Binder design against a TfoX N-terminal domain-containing protein

The target is a TfoX N-terminal domain-containing protein from a Chloroflexota bacterium.

Target sequence: MSDGKKAYEELRDMLVITERVTPRQMFGSPNLMANGYAFAALYHDDLLVKLKPEDYAEAMTLEGAKAFDPMETGKPMTGWLTIPSYHADDWEKYARAALEYIREMPPKKPRKKATKPQRL

Starting minibinder: SEEEDKEIKRETLELIKEALAGRDPGEVVKEIAKVPQEDGDYVFLVMYLTEQTKASAGDPRATATYASLAALALDAYFRRLAQ

All structures and all shifts in binding described here come from computation, not experiment.

The first mutant is E38D+F44L+A70R+Y77R. In the starting binder, loop residue E38 forms a salt bridge with target R24, hydrogen-bonds to the backbone of A38 and touches K108. F44, on helix 3, sits among target M26, S29, N31, A38 and A41, while A70 and Y77, on helix 4, meet target M71 and M77 respectively. The mutant scores far below the start, which remains the working design. L44 reaches only target M26 and N31, D38 pairs with K108 instead of R24, and R77 brings a positive charge near target K50. A poorly filled pocket and charge repulsion are both plausible causes, but their effects cannot be separated.

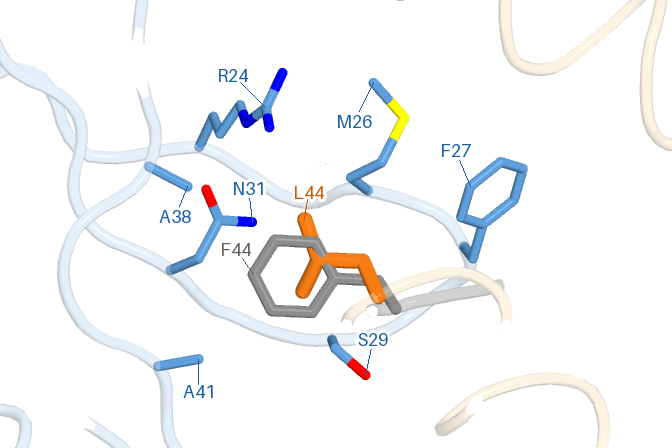
F44L, with the old side chain in gray, the new one in orange and target residues including M26, S29, N31, A38 and A41 in blue. Each close-up shows one of several predicted models, with close polar atoms joined by dashes; the text goes by what most predictions agree on, which may be fewer bonds.

Next is E4D+V43A+F44L+Y77G. Binder E4, on helix 1, grazes target R111, and V43, on helix 3, rests against target F68, M77 and W80. F44 and Y77 have the contacts just described. The combination is predicted to be strongly deleterious and is dropped. It cannot be placed on the target with confidence, so its contacts are unknown. Shrinking three interface side chains together probably removes too much nonpolar surface.

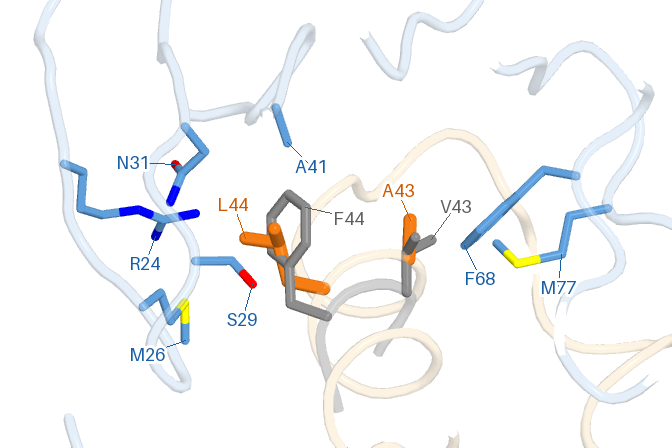
F44L and V43A, with target residues including M26, N31, F68 and M77.

Y42H changes a helix 3 residue that only brushes target M77. It scores below the working design and is not kept. The histidine makes the same marginal contact, so the interface contacts do not explain the loss.

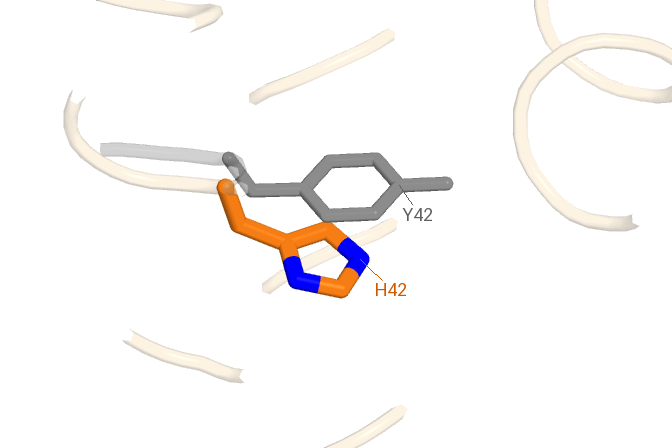
Y42H, with no target residue near enough to be drawn.

In I8K+L45V+V46D+F78V, the helix 1 residue I8 starts in faint contact with target M26 and R111. On helix 3, L45 lies against target F27 and V46 against target M71 and M77, while F78, on helix 4, meets target K75 and M77. This mutant scores far below the working design and is discarded. No reliable bound arrangement emerges. A carboxylate between two methionines would be costly to strip of water, and the shorter valines may leave gaps, though no single change can be blamed.

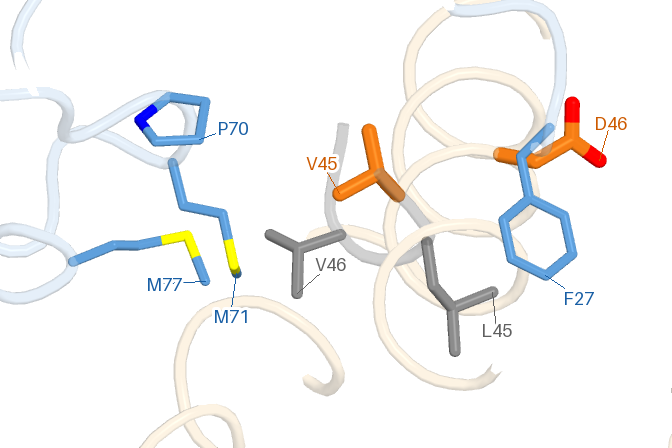
V46D and L45V laid onto the working design's pose, with target F27, P70, M71 and M77.

D5E lengthens a helix 1 side chain that forms a salt bridge with target R24 and touches target M26. The change is predicted to be deleterious, and D5 stays. E5 keeps the salt bridge, but both it and binder D41 lose contact with target M26, while binder L13 gains contact with target F27. The extra methylene may disturb the local fit even though the charge is the same.

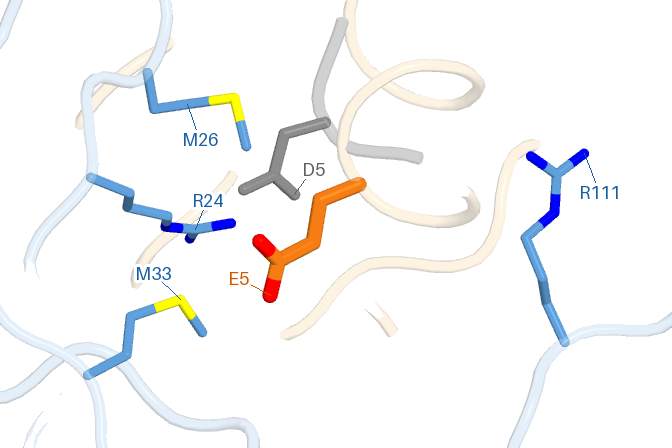
D5E, with target R24, M26, M33 and R111.

V43A now appears alone, at the valine that contacts target F68, M77 and W80. It scores below the working design, so the valine is retained. Alanine reaches only target M77, and a new contact between binder F44 and target F27 does not compensate. The two methyl groups of valine seem to be needed to reach the aromatic walls of this patch.

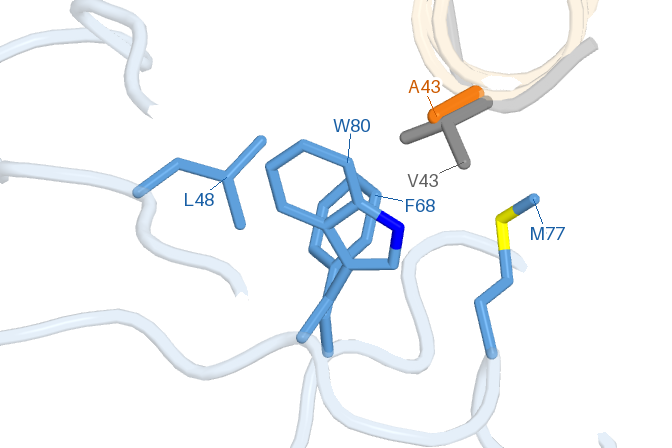
V43A, with target L48, F68, M77 and W80.

K9E reverses the charge of a helix 1 residue lying against target F27. The change is predicted to be beneficial, and this mutant becomes the working design. E9 still lies against F27 and adds a hydrogen bond to its backbone. A carboxylate can accept a hydrogen bond from a backbone NH, which lysine cannot, and this likely explains the gain. The target's many basic residues may also favor the acid.

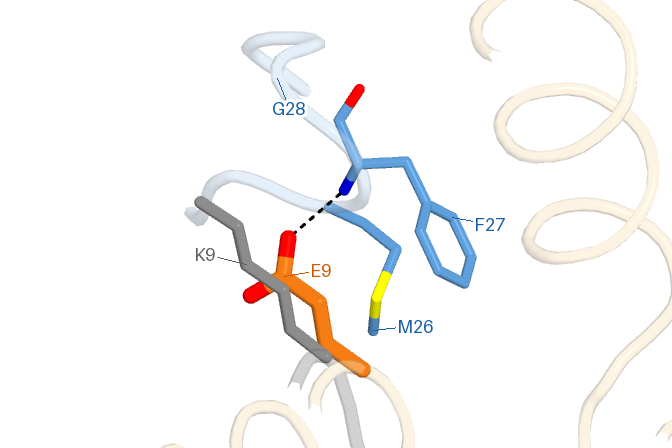
K9E, with target M26, F27 and G28.

E38S+D41Q+Y77F+R80F is built on the K9E design. Here binder E38 pairs with target R24, touches Y37 and K108, and hydrogen-bonds to the A38 backbone. D41, on helix 3, also pairs with target R24 and touches M26. On helix 4, Y77 rests on target M77 and hydrogen-bonds to the T78 backbone, while R80 has no consistent partner. The mutant scores above the working design, and all four changes are carried forward.

S38 keeps only the contact with target Y37, Q41 that with M26 and F77 that with M77; F80 finds no steady partner either. The salt bridges rearrange: binder E2 takes over target R24, and binder D5 leaves R24 and M26 for target K108. Binder F78 also loses target M77. Thinning out the acids crowded around R24 may help, but the gain cannot be assigned to any one change.

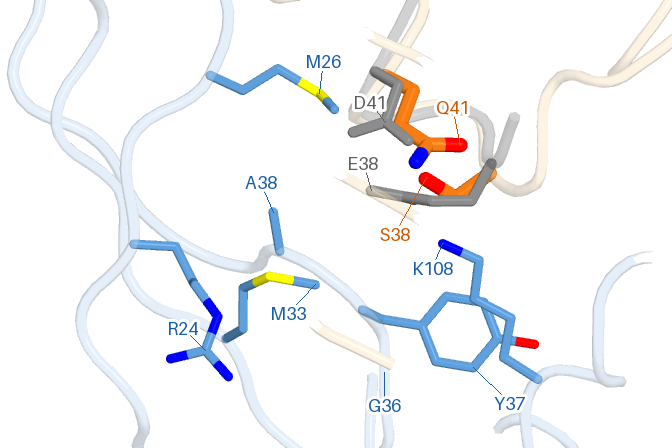
E38S and D41Q, with target residues including R24, M26, Y37, A38 and K108.

A55K alters a helix 3 position with no lasting contact to the target. It is predicted to be neutral, and the working design is unchanged. The lysine also finds no partner, which suggests that the position lies outside the interface.

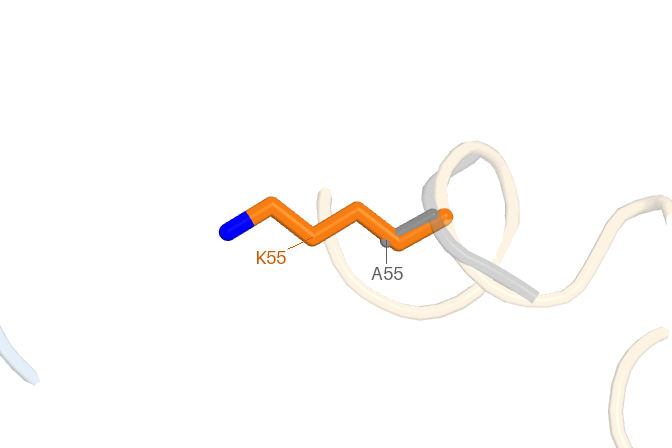
A55K, with no target residue within drawing range.

L13Y replaces a helix 1 leucine that sits against target F27. The mutant scores about level with the working design and is not adopted. Tyrosine meets the same ring, and binder I8 picks up target M26. Either an aliphatic or an aromatic side chain appears able to cover this side of F27.

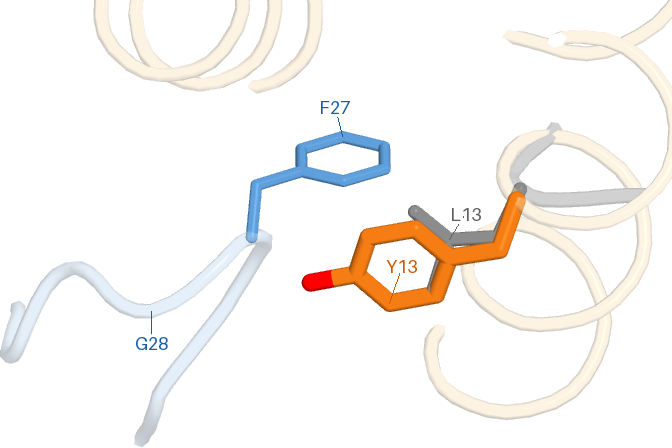
L13Y, with target F27 and G28.

D39L changes a helix 3 aspartate that lies against target K50 and W80, making a salt bridge to the first and a hydrogen bond to the second. The predicted effect is neutral, so D39 remains. Leucine loses both polar bonds and only skims K50, while binder E4 gains target P110 and binder I8 gains target M26. These contacts may offset the loss, or the aspartate's bonds may be worth little more than the bonds to water they replace.

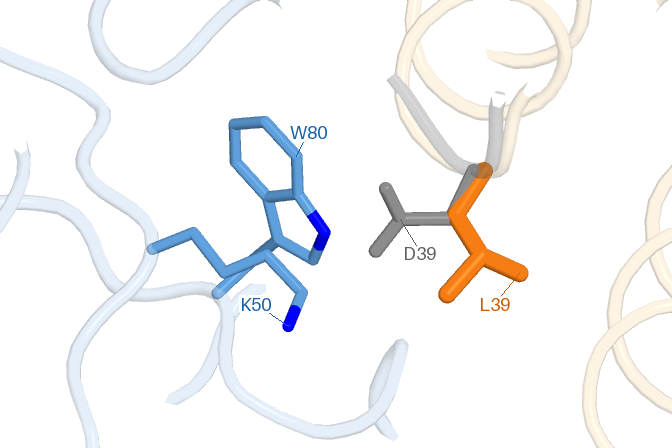
D39L, with target K50 and W80.

F44Y adds a hydroxyl to the binder ring enclosed by target M26, S29, N31, A38 and A41. It scores below the working design and is set aside. Y44 hydrogen-bonds to target N31 and touches F27 but loses A38. Elsewhere, binder E2 and D5 lose their salt bridges to target R24 and K108, and binder Q41 leaves target M26. Making room for the hydroxyl probably shifts the ring and its neighbors, at a cost that the new bond does not repay.

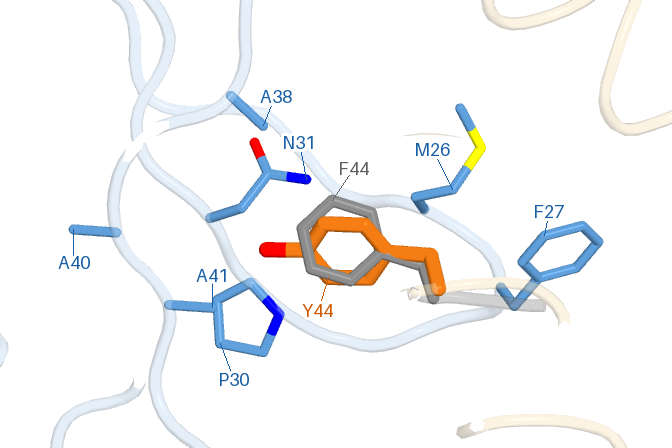
F44Y, with target residues including M26, F27, N31, A38 and A41.

V35I enlarges a binder loop residue at the edge of contact with target R111. The change is predicted to be neutral and is left out. Isoleucine engages R111 no more than valine does. Other contacts come and go, with binder T50 gaining target M71 and binder E2 losing its salt bridge to target R24, for example, and they apparently balance.

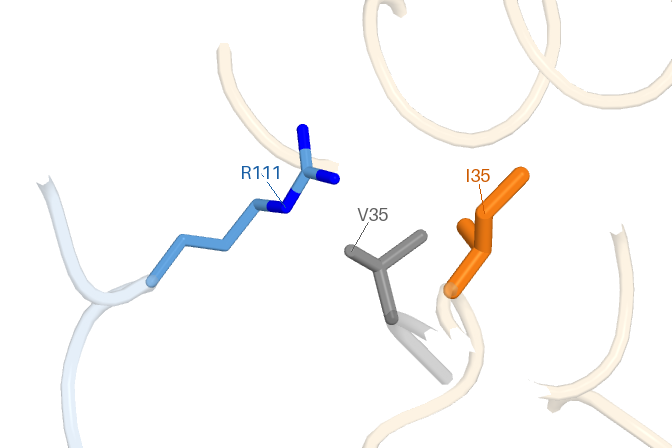
V35I, with target R111.

E4M replaces a helix 1 glutamate that now lies along target R111 and hydrogen-bonds to its backbone. It scores on a par with the working design, which keeps E4. Methionine holds the R111 contact without the hydrogen bond, while binder V35 gains target A114 and binder Q37 loses target K108. This bond to the target's basic tail seems to contribute little.

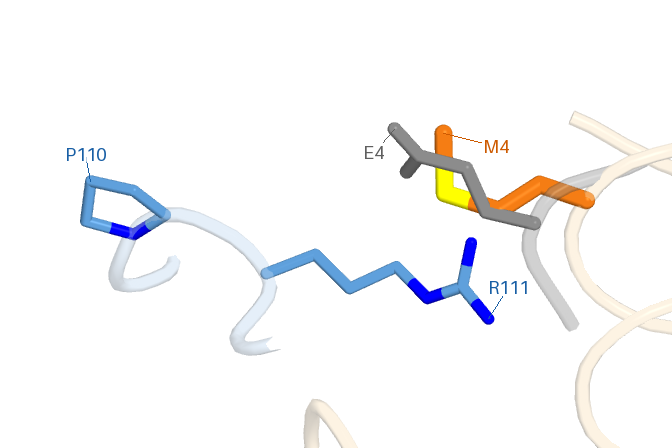
E4M, with target P110 and R111.

E4Q+D5E+E9P+E11D changes four acids on helix 1. E4 bonds to the backbone of target R111, D5 and E11 form salt bridges with target K108 and R111 respectively, and E9 touches target M26 and F27 and bonds to the F27 backbone. The set is predicted to be deleterious and is not taken up. Q4, E5 and D11 have no stable contacts, and P9 touches target M26, F27 and L120 without the hydrogen bond. Binder E2 and Q41 also let go of target R24 and M26. Proline may distort the helix, but it is not tested alone, and D5E already scores poorly in the starting background.

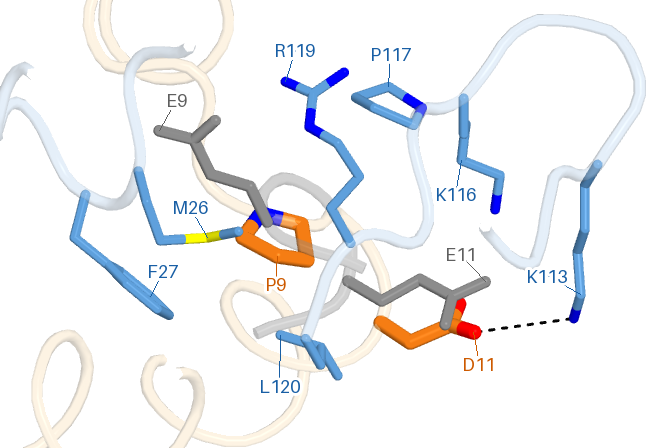
E9P and E11D, with target residues including M26, F27 and L120.

A71G removes the methyl group of a helix 4 residue that just reaches target M71. The result is predicted to be neutral, and A71 is kept. Glycine stays in faint contact with the methionine, and binder I8 gains target M26. The methyl group probably adds little to the interface.

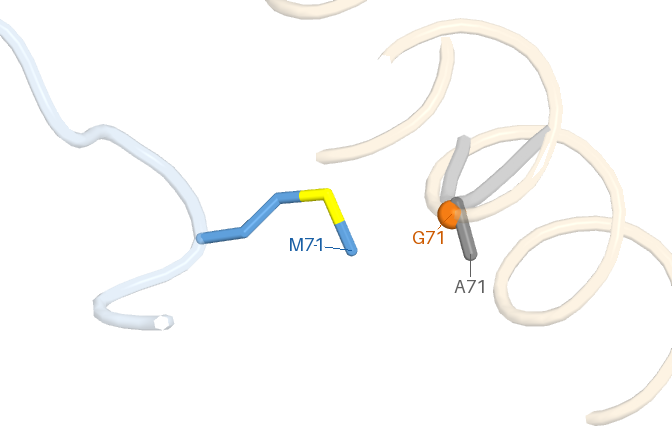
Binder A71G, with target M71.

The best design overall is K9E+E38S+D41Q+Y77F+R80F. It scores far above the starting binder, and its interface is predicted with confidence.

Final sequence: SEEEDKEIERETLELIKEALAGRDPGEVVKEIAKVPQSDGQYVFLVMYLTEQTKASAGDPRATATYASLAALALDAFFRFLAQ

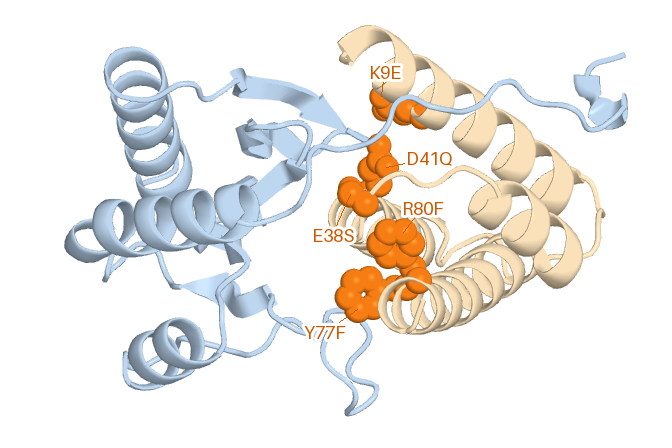
The whole final complex, with the target in pale blue, the binder in pale orange and the side chains that differ from the start as orange spheres.

For this target, the predictions favor a closely fitted nonpolar face on binder helix 3. Position 43 does better with valine than alanine against target F68, M77 and W80. Position 44 does best with phenylalanine in the pocket of target M26, S29, N31, A38 and A41: tyrosine scores lower, and leucine appears only in combinations that score far lower. Around this center, binder L13, L45 and Y48 cover target F27, while V46, L74 and F77 cover the patch formed by target M71 and M77. Hydrophobic side chains look appropriate there, although the evidence comes mostly from contacts and combined changes.

At the rim, the predictions favor glutamate at binder position 9, bonded to the backbone of target F27. They also favor S38, Q41, F77 and F80 as a set, with helix 1 acids facing target R24, K108 and R111. Not every polar bond matters, since those of binder E4 and D39 can each be removed at no predicted cost, and positions 13, 35, 55 and 71 tolerate the replacements tried. The changes to avoid are shrinking the central hydrophobic residues, adding a hydroxyl at 44, and making D5E or Y42H. On the weaker evidence of combined changes, the predictions also disfavor an acid at 46, arginine at 77 and proline at 9.